Scientist: The target is a T9SS type A sorting domain-containing protein from Flavobacterium: MWARNAIPRYRVRMNNINKEELITNPTSFSLYPNPAVTAVTLSYSLELEGATLEIYDLTGRNITKKALSSADKEVTLSIDSYPAGMYMLVVKQADAMLWQHKLIIK
The starting design is an 82-residue minibinder: SLVMSQKQVDMQFYTLVPMGDVDLAVRTLKKVYKEAEDPEEYKRMFREAVERFLNSESPNITPEMKRIAEKIRDRFLREIDQ

Predicted starting complex, target first:
């Protein structure tokens, strides 16, 4: 039951709306490069406790789960073993989705 | 052949809708349906995932996302019935 670990009532932003039309961006998070080839970096300006970075493929399979350090301001992931394609990257804390963004791997 | 849980099918649909590309979503769903060990079970789980998405009261699921979800549902179900 995905609703227990996904977002039945939590904050989720569509990435197309989040970036350009609000003029507000989630200053807490940025993801680059996108498209990515061998590695991708998530930069976060907030201190997070108990947060995880997760990447999902288009079948809904979780392919990466990594704890985020509150002491660091960024994390870099190797993606060169992943097939080229479109993915969804999410940041969760206590099962609440804090941020999501489309990731294109080439 | 492919076996998916209801949780995975729910997450699949949640991932596909925000991509904003109905053609991609339908192609992806049809590929999974064709590769499923039990296509009728996948179809049942897909219908449940759509229902949960459309009935969600989450402020993060917008009316536009629900319209996209309905287009994906209608196209996918129509195309696999052929």
């Amino acid at each position: 039951m995905w609703a227990r670990n996904a977002i039945p009532r939590y904050r989720v932003r569509m990435n197309n709306i989040n970036k350009e039309e609000l003029i507000t961006n989630p200053t807490s998070f940025s993801l680059y490069p996108n498209p990515a080839v061998t590695a991708v970096t998530l930069s976060y300006s907030l201190e997070l406790e108990g947060a995880t970075l997760e990447i999902y493929d288009l079948t809904g399979r979780n392919i990466t789960k990594k704890a985020l350090s509150s002491a660091d301001k960024e994390v870099t992931l190797s993606i060169d073993s992943y097939p080229a394609g479109m993915y969804m990257l999410v940041v969760k804390q206590a099962d609440a989705m804090l941020w999501q963004h489309k990731l294109i791997i080439k | 052949s492919l076996v998916m849980s209801q949780k995975q099918v729910d997450m699949q649909f949640y991932t596909l809708v925000p991509m904003g590309d109905v053609d991609l979503a339908v192609r992806t769903l049809k590929k999974v349906y064709k590769e499923a060990e039990d296509p009728e079970e996948y179809k049942r789980m897909f219908r449940e995932a759509v229902e949960r998405f459309l009935n969600s009261e989450s402020p993060n699921i917008t009316p536009e996302m629900k319209r996209i979800a309905e287009k994906i549902r209608d196209r996918f179900l129509r195309e696999i019935d052929q």
How does it sit?

Colleague: Every structure and binding effect here is a computational prediction, with no experimental measurement behind it. The binder's first helix lies across target strand residues Y56, M88 and M97 and a loop containing L58, T59 and G60. Binder Y14 hydrogen-bonds to target Q100, while L24 and T28, on the second helix, help surround target L58.

Scientist: That design is the current lead, then. On its second helix, V32 only grazes target T59. If I'm ordering a candidate, does V32->I bind better or worse?

Colleague: Far worse, by prediction. The candidate has no dependable placement on the target. The extra carbon may cause crowding, but such a faint original contact explains little.

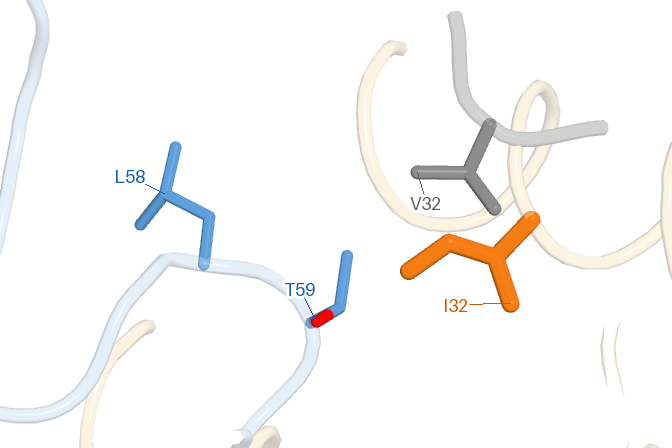
V32->I is shown by target L58 and T59, with the old side chain gray, the new one orange and target residues blue. The close-ups each come from a single predicted structure, whose polar contacts are dashed; the text goes by what most predictions agree on, which may be fewer bonds.

Scientist: Binder L24 rests against target L58 and M86. Suppose I claim L24->W makes a better binder. Do you agree?

Colleague: I disagree; predicted binding falls sharply, and no convincing complex forms. Tryptophan's double ring is probably too bulky for the space leucine fills.

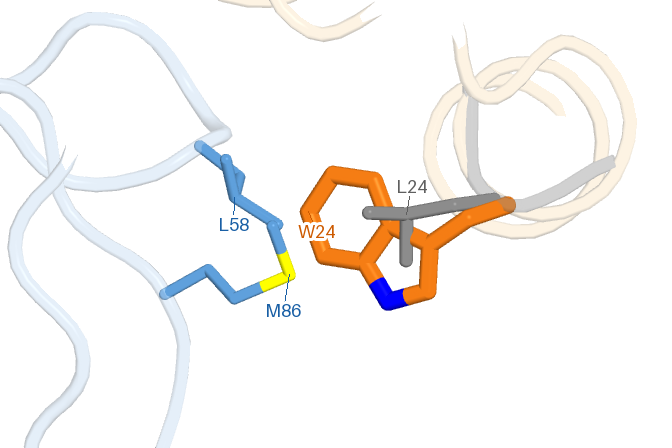
L24->W is laid onto the earlier pose, beside target L58 and M86.

Scientist: M45, on the binder's third helix, makes no lasting target contact. Is M45->Q an upgrade?

Colleague: Yes, a predicted upgrade, and it becomes the current lead. Q45 also stays off the target, but the binder repositions and its Q12 gains a hydrogen bond to the backbone of target L58. The benefit is presumably indirect, perhaps through how the helices settle together.

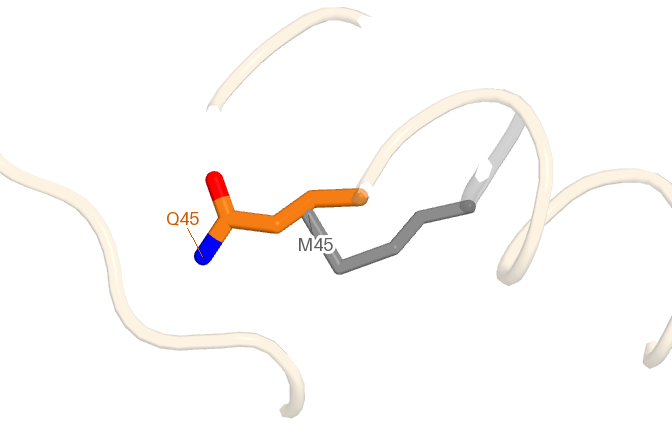
M45->Q is shown with no target residue near enough to draw.

Scientist: Y14, on the first helix, touches target M97 and Q100 and hydrogen-bonds to the latter. What impact does Y14->V have?

Colleague: Most likely negligible, the prediction says, so Y14 stays. Valine scarcely reaches either partner, but binder P18 now meets target Q100 and binder M19 meets target M86, which may compensate.

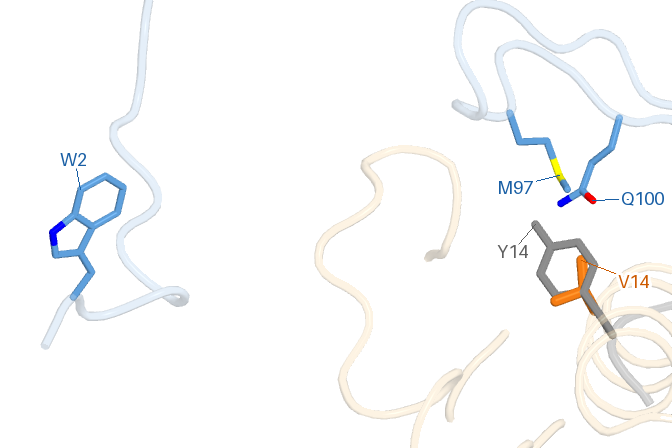
Y14->V is shown with target W2, M97 and Q100.

Scientist: Next door, binder T15 lies against target M88. Should I expect better or worse binding from T15->I?

Colleague: Much better, as computed, and this is now the current lead. Isoleucine touches target Y56 as well as M88. Replacing a hydroxyl with a larger hydrocarbon group probably fills this greasy patch more completely, even though binder Y14 loses its hydrogen bond to target Q100.

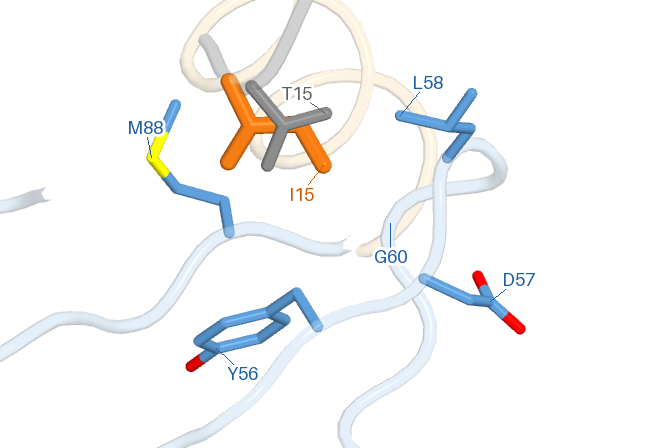
T15->I is shown among target Y56, D57, L58, G60 and M88.

Scientist: Q12, on the same helix, bonds to the target's L58 backbone and leans on its T59. Would you accept that Q12->Y improves binding?

Colleague: No, it is predicted to bind far worse, with no reliable docking. A rigid aromatic ring may not fit where glutamine runs along the loop.

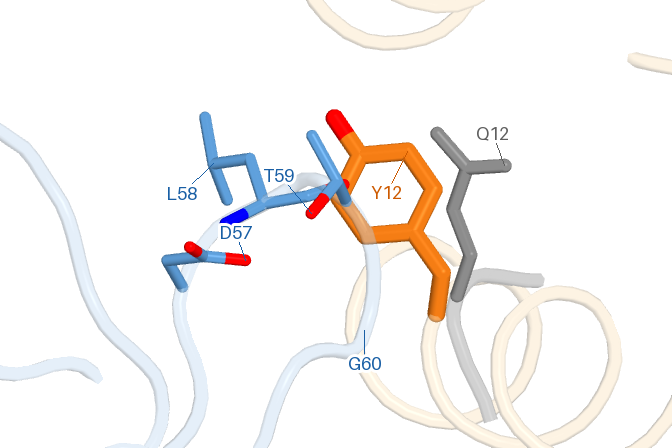
Q12->Y is overlaid on the earlier pose, by target D57, L58, T59 and G60.

Scientist: P18, also on the first helix, contacts target M88 and Q100. Is P18->N a step up?

Colleague: Yes, predicted binding improves, and the current lead now carries M45->Q, T15->I and P18->N. Asparagine keeps the M88 contact and hydrogen-bonds to Q100, which proline's side chain cannot do. Binder Y14 regains its own bond to Q100, and binder M19 picks up target L58. The added polar pairing plausibly helps.

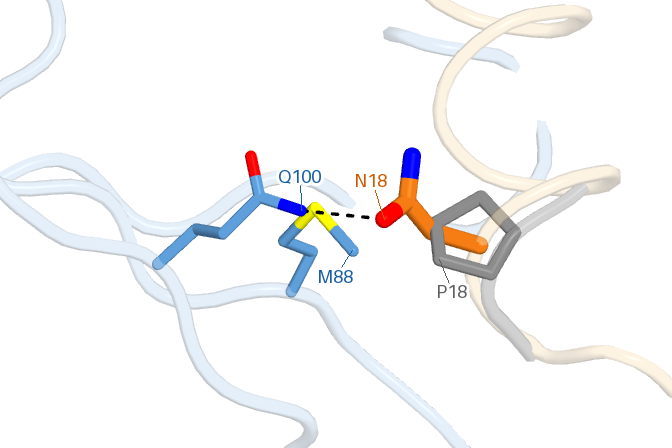
P18->N is shown by target M88 and Q100, with the old binder laid onto the new pose.

Scientist: Back at binder Q12, which holds target L58 and T59, how would you describe the effect of Q12->L?

Colleague: Strongly negative in the prediction, leaving no trustworthy binding mode. Leucine lacks the amide, and its forked end may sit badly against the loop; this candidate cannot separate those explanations.

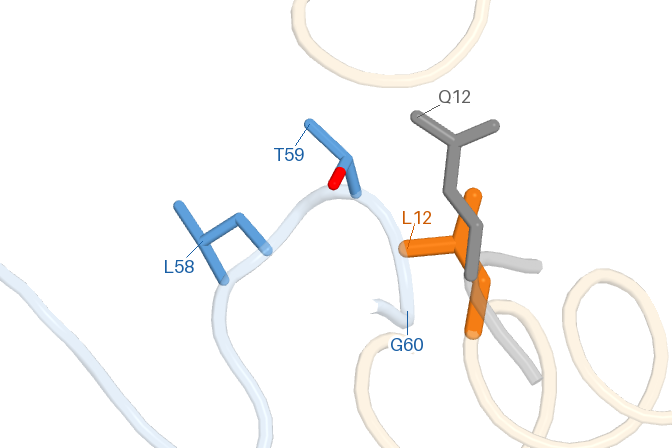
Q12->L is shown next to target L58, T59 and G60.

Scientist: Histidine could hydrogen-bond to the target's L58 backbone as Q12 does. Would Q12->H be a better or worse order?

Colleague: Much worse, computationally. H12 keeps that bond and touches target T59 and G60, but the binder moves. Its M11 gains target M97, while its M4 leaves T59 and its Q8 loses its hydrogen bonds there. Keeping the L58 bond is apparently not enough if a ring unsettles the neighbours.

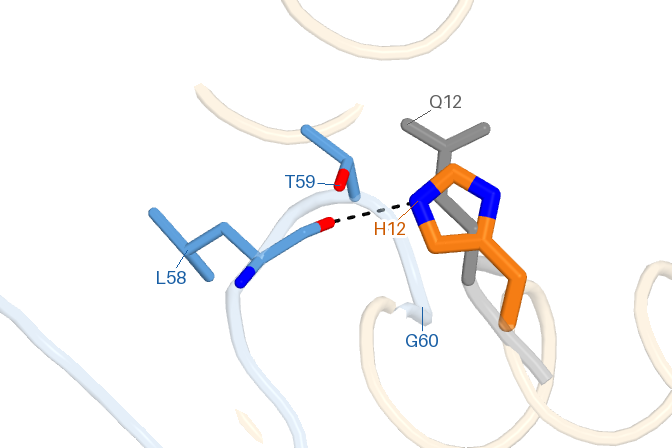
H12 replaces Q12 beside target L58, T59 and G60.

Scientist: Q8, one helical turn earlier, bonds to the backbone and side chain of target T59 and touches G60 and R61. Say I propose that Q8->Y binds better.

Colleague: I'd disagree, since a large loss is predicted and the candidate finds no credible seat. Tyrosine probably cannot reproduce the way a flexible polar side chain grips T59.

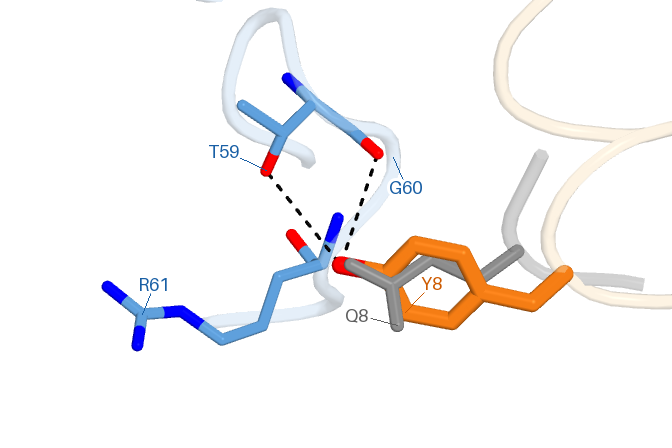
Q8->Y is shown against target T59, G60 and R61.

Scientist: On the second helix, T28 touches target L58. Does T28->E upgrade the current lead?

Colleague: No, it's a sideways move in predicted binding, so T28 remains. Glutamate still touches L58, perhaps with its carbon stem, and its charge finds no partner on the target.

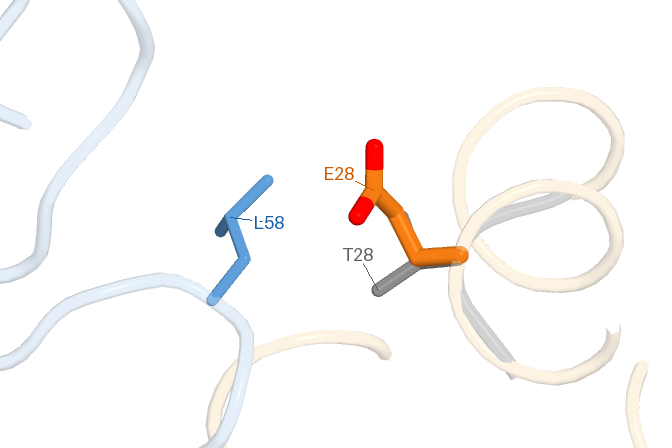
T28->E is shown beside target L58.

Scientist: What would shortening binder Q12, with its L58 bond and T59 contact on the target, do in Q12->T?

Colleague: The expected impact is heavily negative. Threonine bonds to the target's backbone at T59 and G60 instead. Binder Q8 loses its bonds to T59, and binder L16 loses target L58. The short, branched residue seems to gain its bonds at the neighbours' expense.

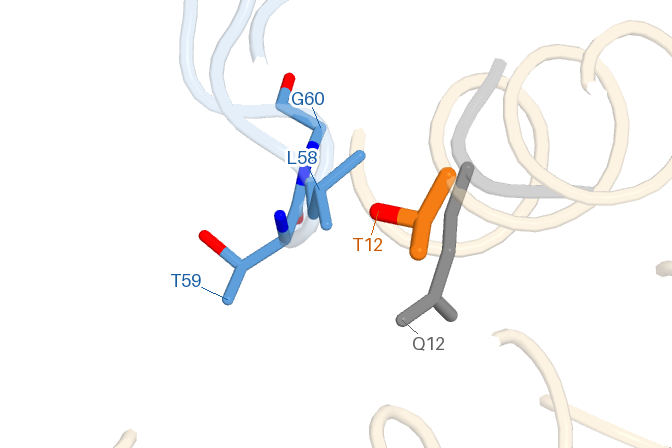
Q12->T is shown along target L58, T59 and G60.

Scientist: And if I order Q12->M, giving up the amide that bonds to target L58, is binding better or worse?

Colleague: Neither; it is modelled as about equal, and Q12 stays. Methionine keeps touching target T59, and binder I15 gains L58. Binder M4 loses T59, and binder Q8 loses its R61 contact and its bond to the T59 side chain. So the L58 bond looks dispensable, and a slim, unbranched shape may matter more.

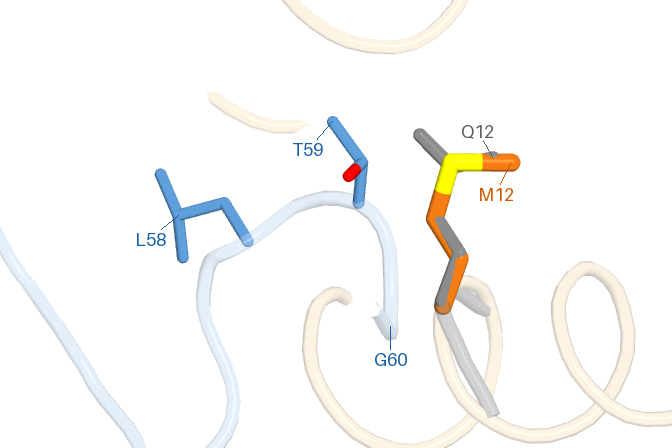
Q12->M is shown near target L58, T59 and G60.

Scientist: Arginine is another long side chain for Q12's place against target L58 and T59. My claim is that Q12->R binds better.

Colleague: The prediction disagrees: it is far worse. R12 bonds to the backbone of T59 instead of L58. The surrounding gains and losses match methionine's, so they don't explain the drop. Arginine's charge or larger tip may be responsible.

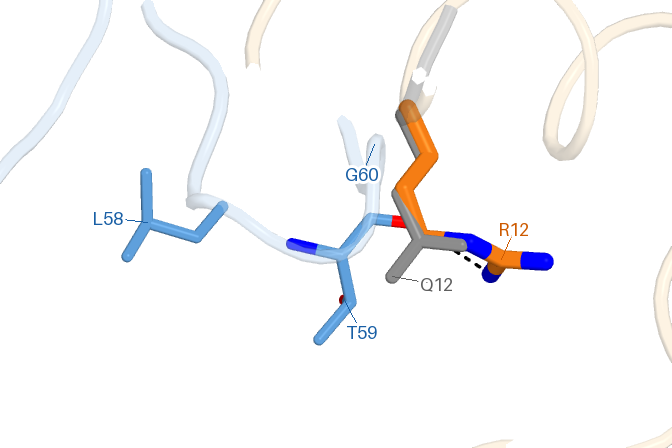
R12 replaces Q12 alongside target L58, T59 and G60.

Scientist: Is Q12->V an upgrade, putting a small hydrophobe where glutamine meets target L58 and T59?

Colleague: No, a steep predicted downgrade, without a well-defined complex. Valine branches close to the backbone, like threonine, which fits the idea that this spot needs a slender, neutral side chain.

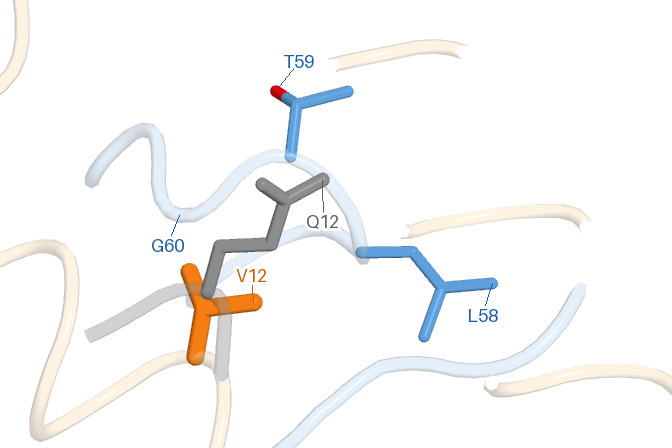
Q12->V is shown facing target L58, T59 and G60.

Scientist: Binder N18 touches target M88 and hydrogen-bonds to Q100. How does N18->E affect binding?

Colleague: Very negatively, according to the model. The binder shifts, E18 loses both partners and only brushes target K102, and binder Y14 loses its packing against Q100. A carboxylate may be costly beside hydrophobic M88, and the nearby lysine doesn't appear to compensate.

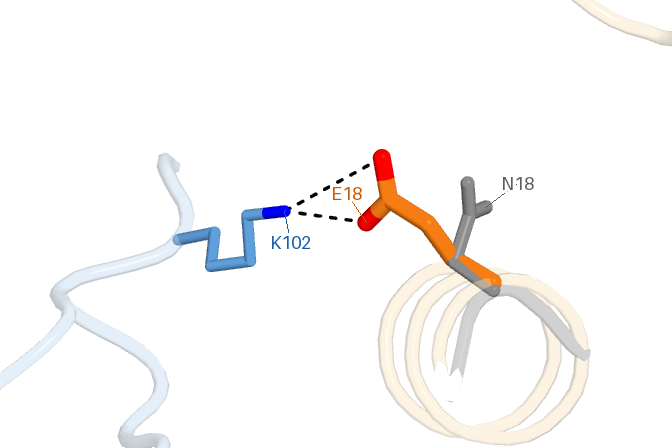
N18->E is shown near target K102, with the old binder overlaid on the new pose.

Scientist: Binder Q8 engages target T59, G60 and R61. Would an order of Q8->R get me better or worse binding?

Colleague: About the same is expected, so we keep Q8. Arginine preserves the T59 bonds and the other contacts, though it puts a positive charge near R61. Binder I15 gains target L58 and binder M4 loses T59. Retaining those bonds may be why arginine is tolerated where tyrosine is not.

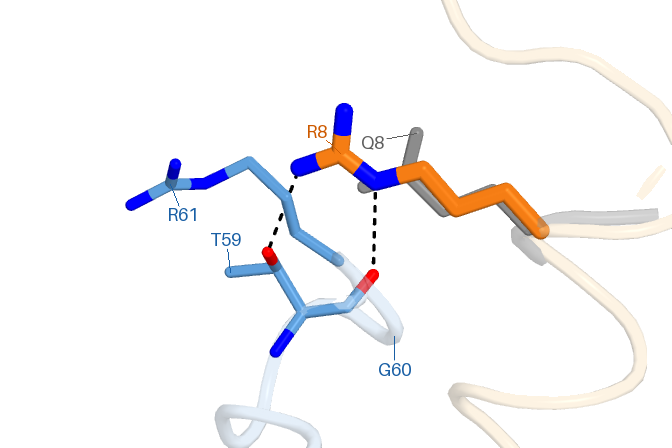
Q8->R is shown by target T59, G60 and R61.

Scientist: N60, in a binder loop, just skims target M97. Do you agree if I say N60->W binds better?

Colleague: I don't; predicted binding is roughly level, and N60 stays. Tryptophan spreads over target M97, L98, W99 and Q100, but the binder reorients and its T28 loses target L58. The gain at the edge may be offset by that loss.

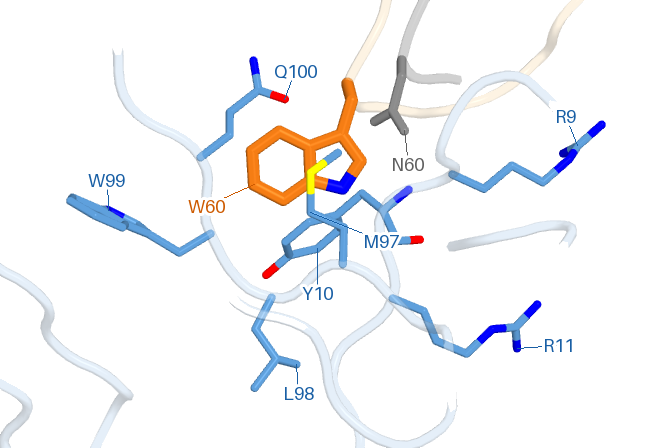
N60->W is shown with target R9, Y10, R11, M97, L98, W99 and Q100.

Scientist: Is N18->Y an upgrade on asparagine's contact with target M88 and bond to Q100?

Colleague: No, the prediction makes it a lateral move, and N18 is retained. Tyrosine touches target M88, Q100, H101 and K102 and bonds to the Q100 backbone. Binder Y14 gains M88, while binder Q8 loses its bond to the target's T59 side chain. Like asparagine, tyrosine is neutral and bonds to Q100, which may count for more than size.

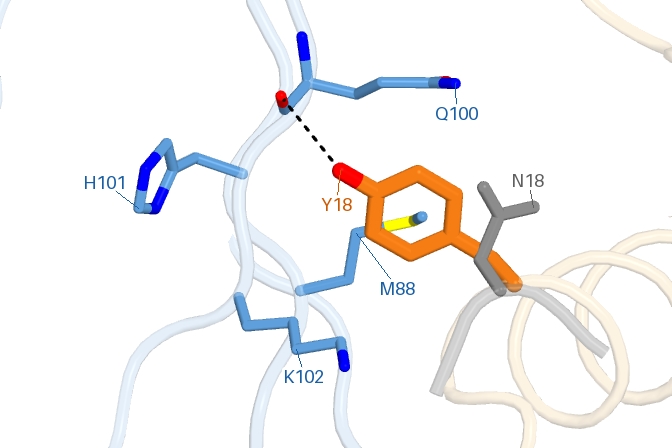
N18->Y is shown with target M88, Q100, H101 and K102.

Scientist: Which design comes out best overall?

Colleague: The one carrying M45->Q, T15->I and P18->N. It has a confidently modelled interface and is predicted to bind far better than the start: SLVMSQKQVDMQFYILVNMGDVDLAVRTLKKVYKEAEDPEEYKRQFREAVERFLNSESPNITPEMKRIAEKIRDRFLREIDQ

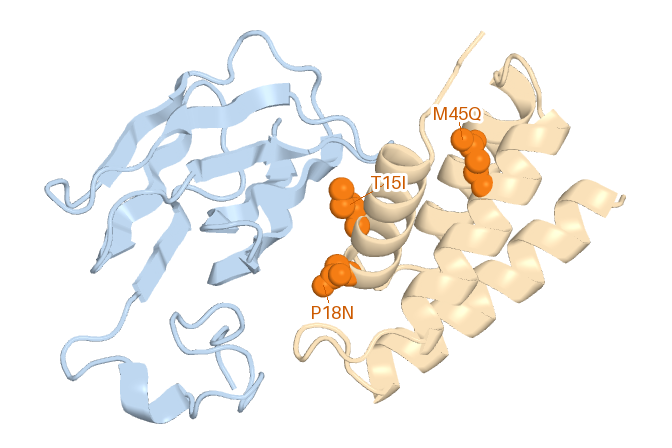
The final complex shows the target in pale blue, the binder in pale orange and the changed side chains as orange spheres.

Scientist: What does this target want from a binder?

Colleague: The predictions favor a helix that grips the target's L58 to R61 loop and covers the hydrophobic strand surface beside it. At the loop, binder position 8 suits a flexible hydrogen-bond donor, glutamine or arginine, and position 12 a slim, neutral glutamine or methionine.

Over the strands, they favor hydrophobic isoleucine at binder position 15, against target Y56 and M88, and a neutral partner for target Q100 at position 18, asparagine or tyrosine. Binder M11 also covers Y56, while L16, M19, L24 and T28 gather around target L58. Positions 14 and 28 tolerate the edits tried, and glutamine at 45 seems to help from a distance.

They disfavor rings, short or forked side chains and arginine at binder position 12, tyrosine at 8, glutamate at 18, and added bulk at 24 or 32. Extra contact alone, as with tryptophan at 60, brings no predicted gain.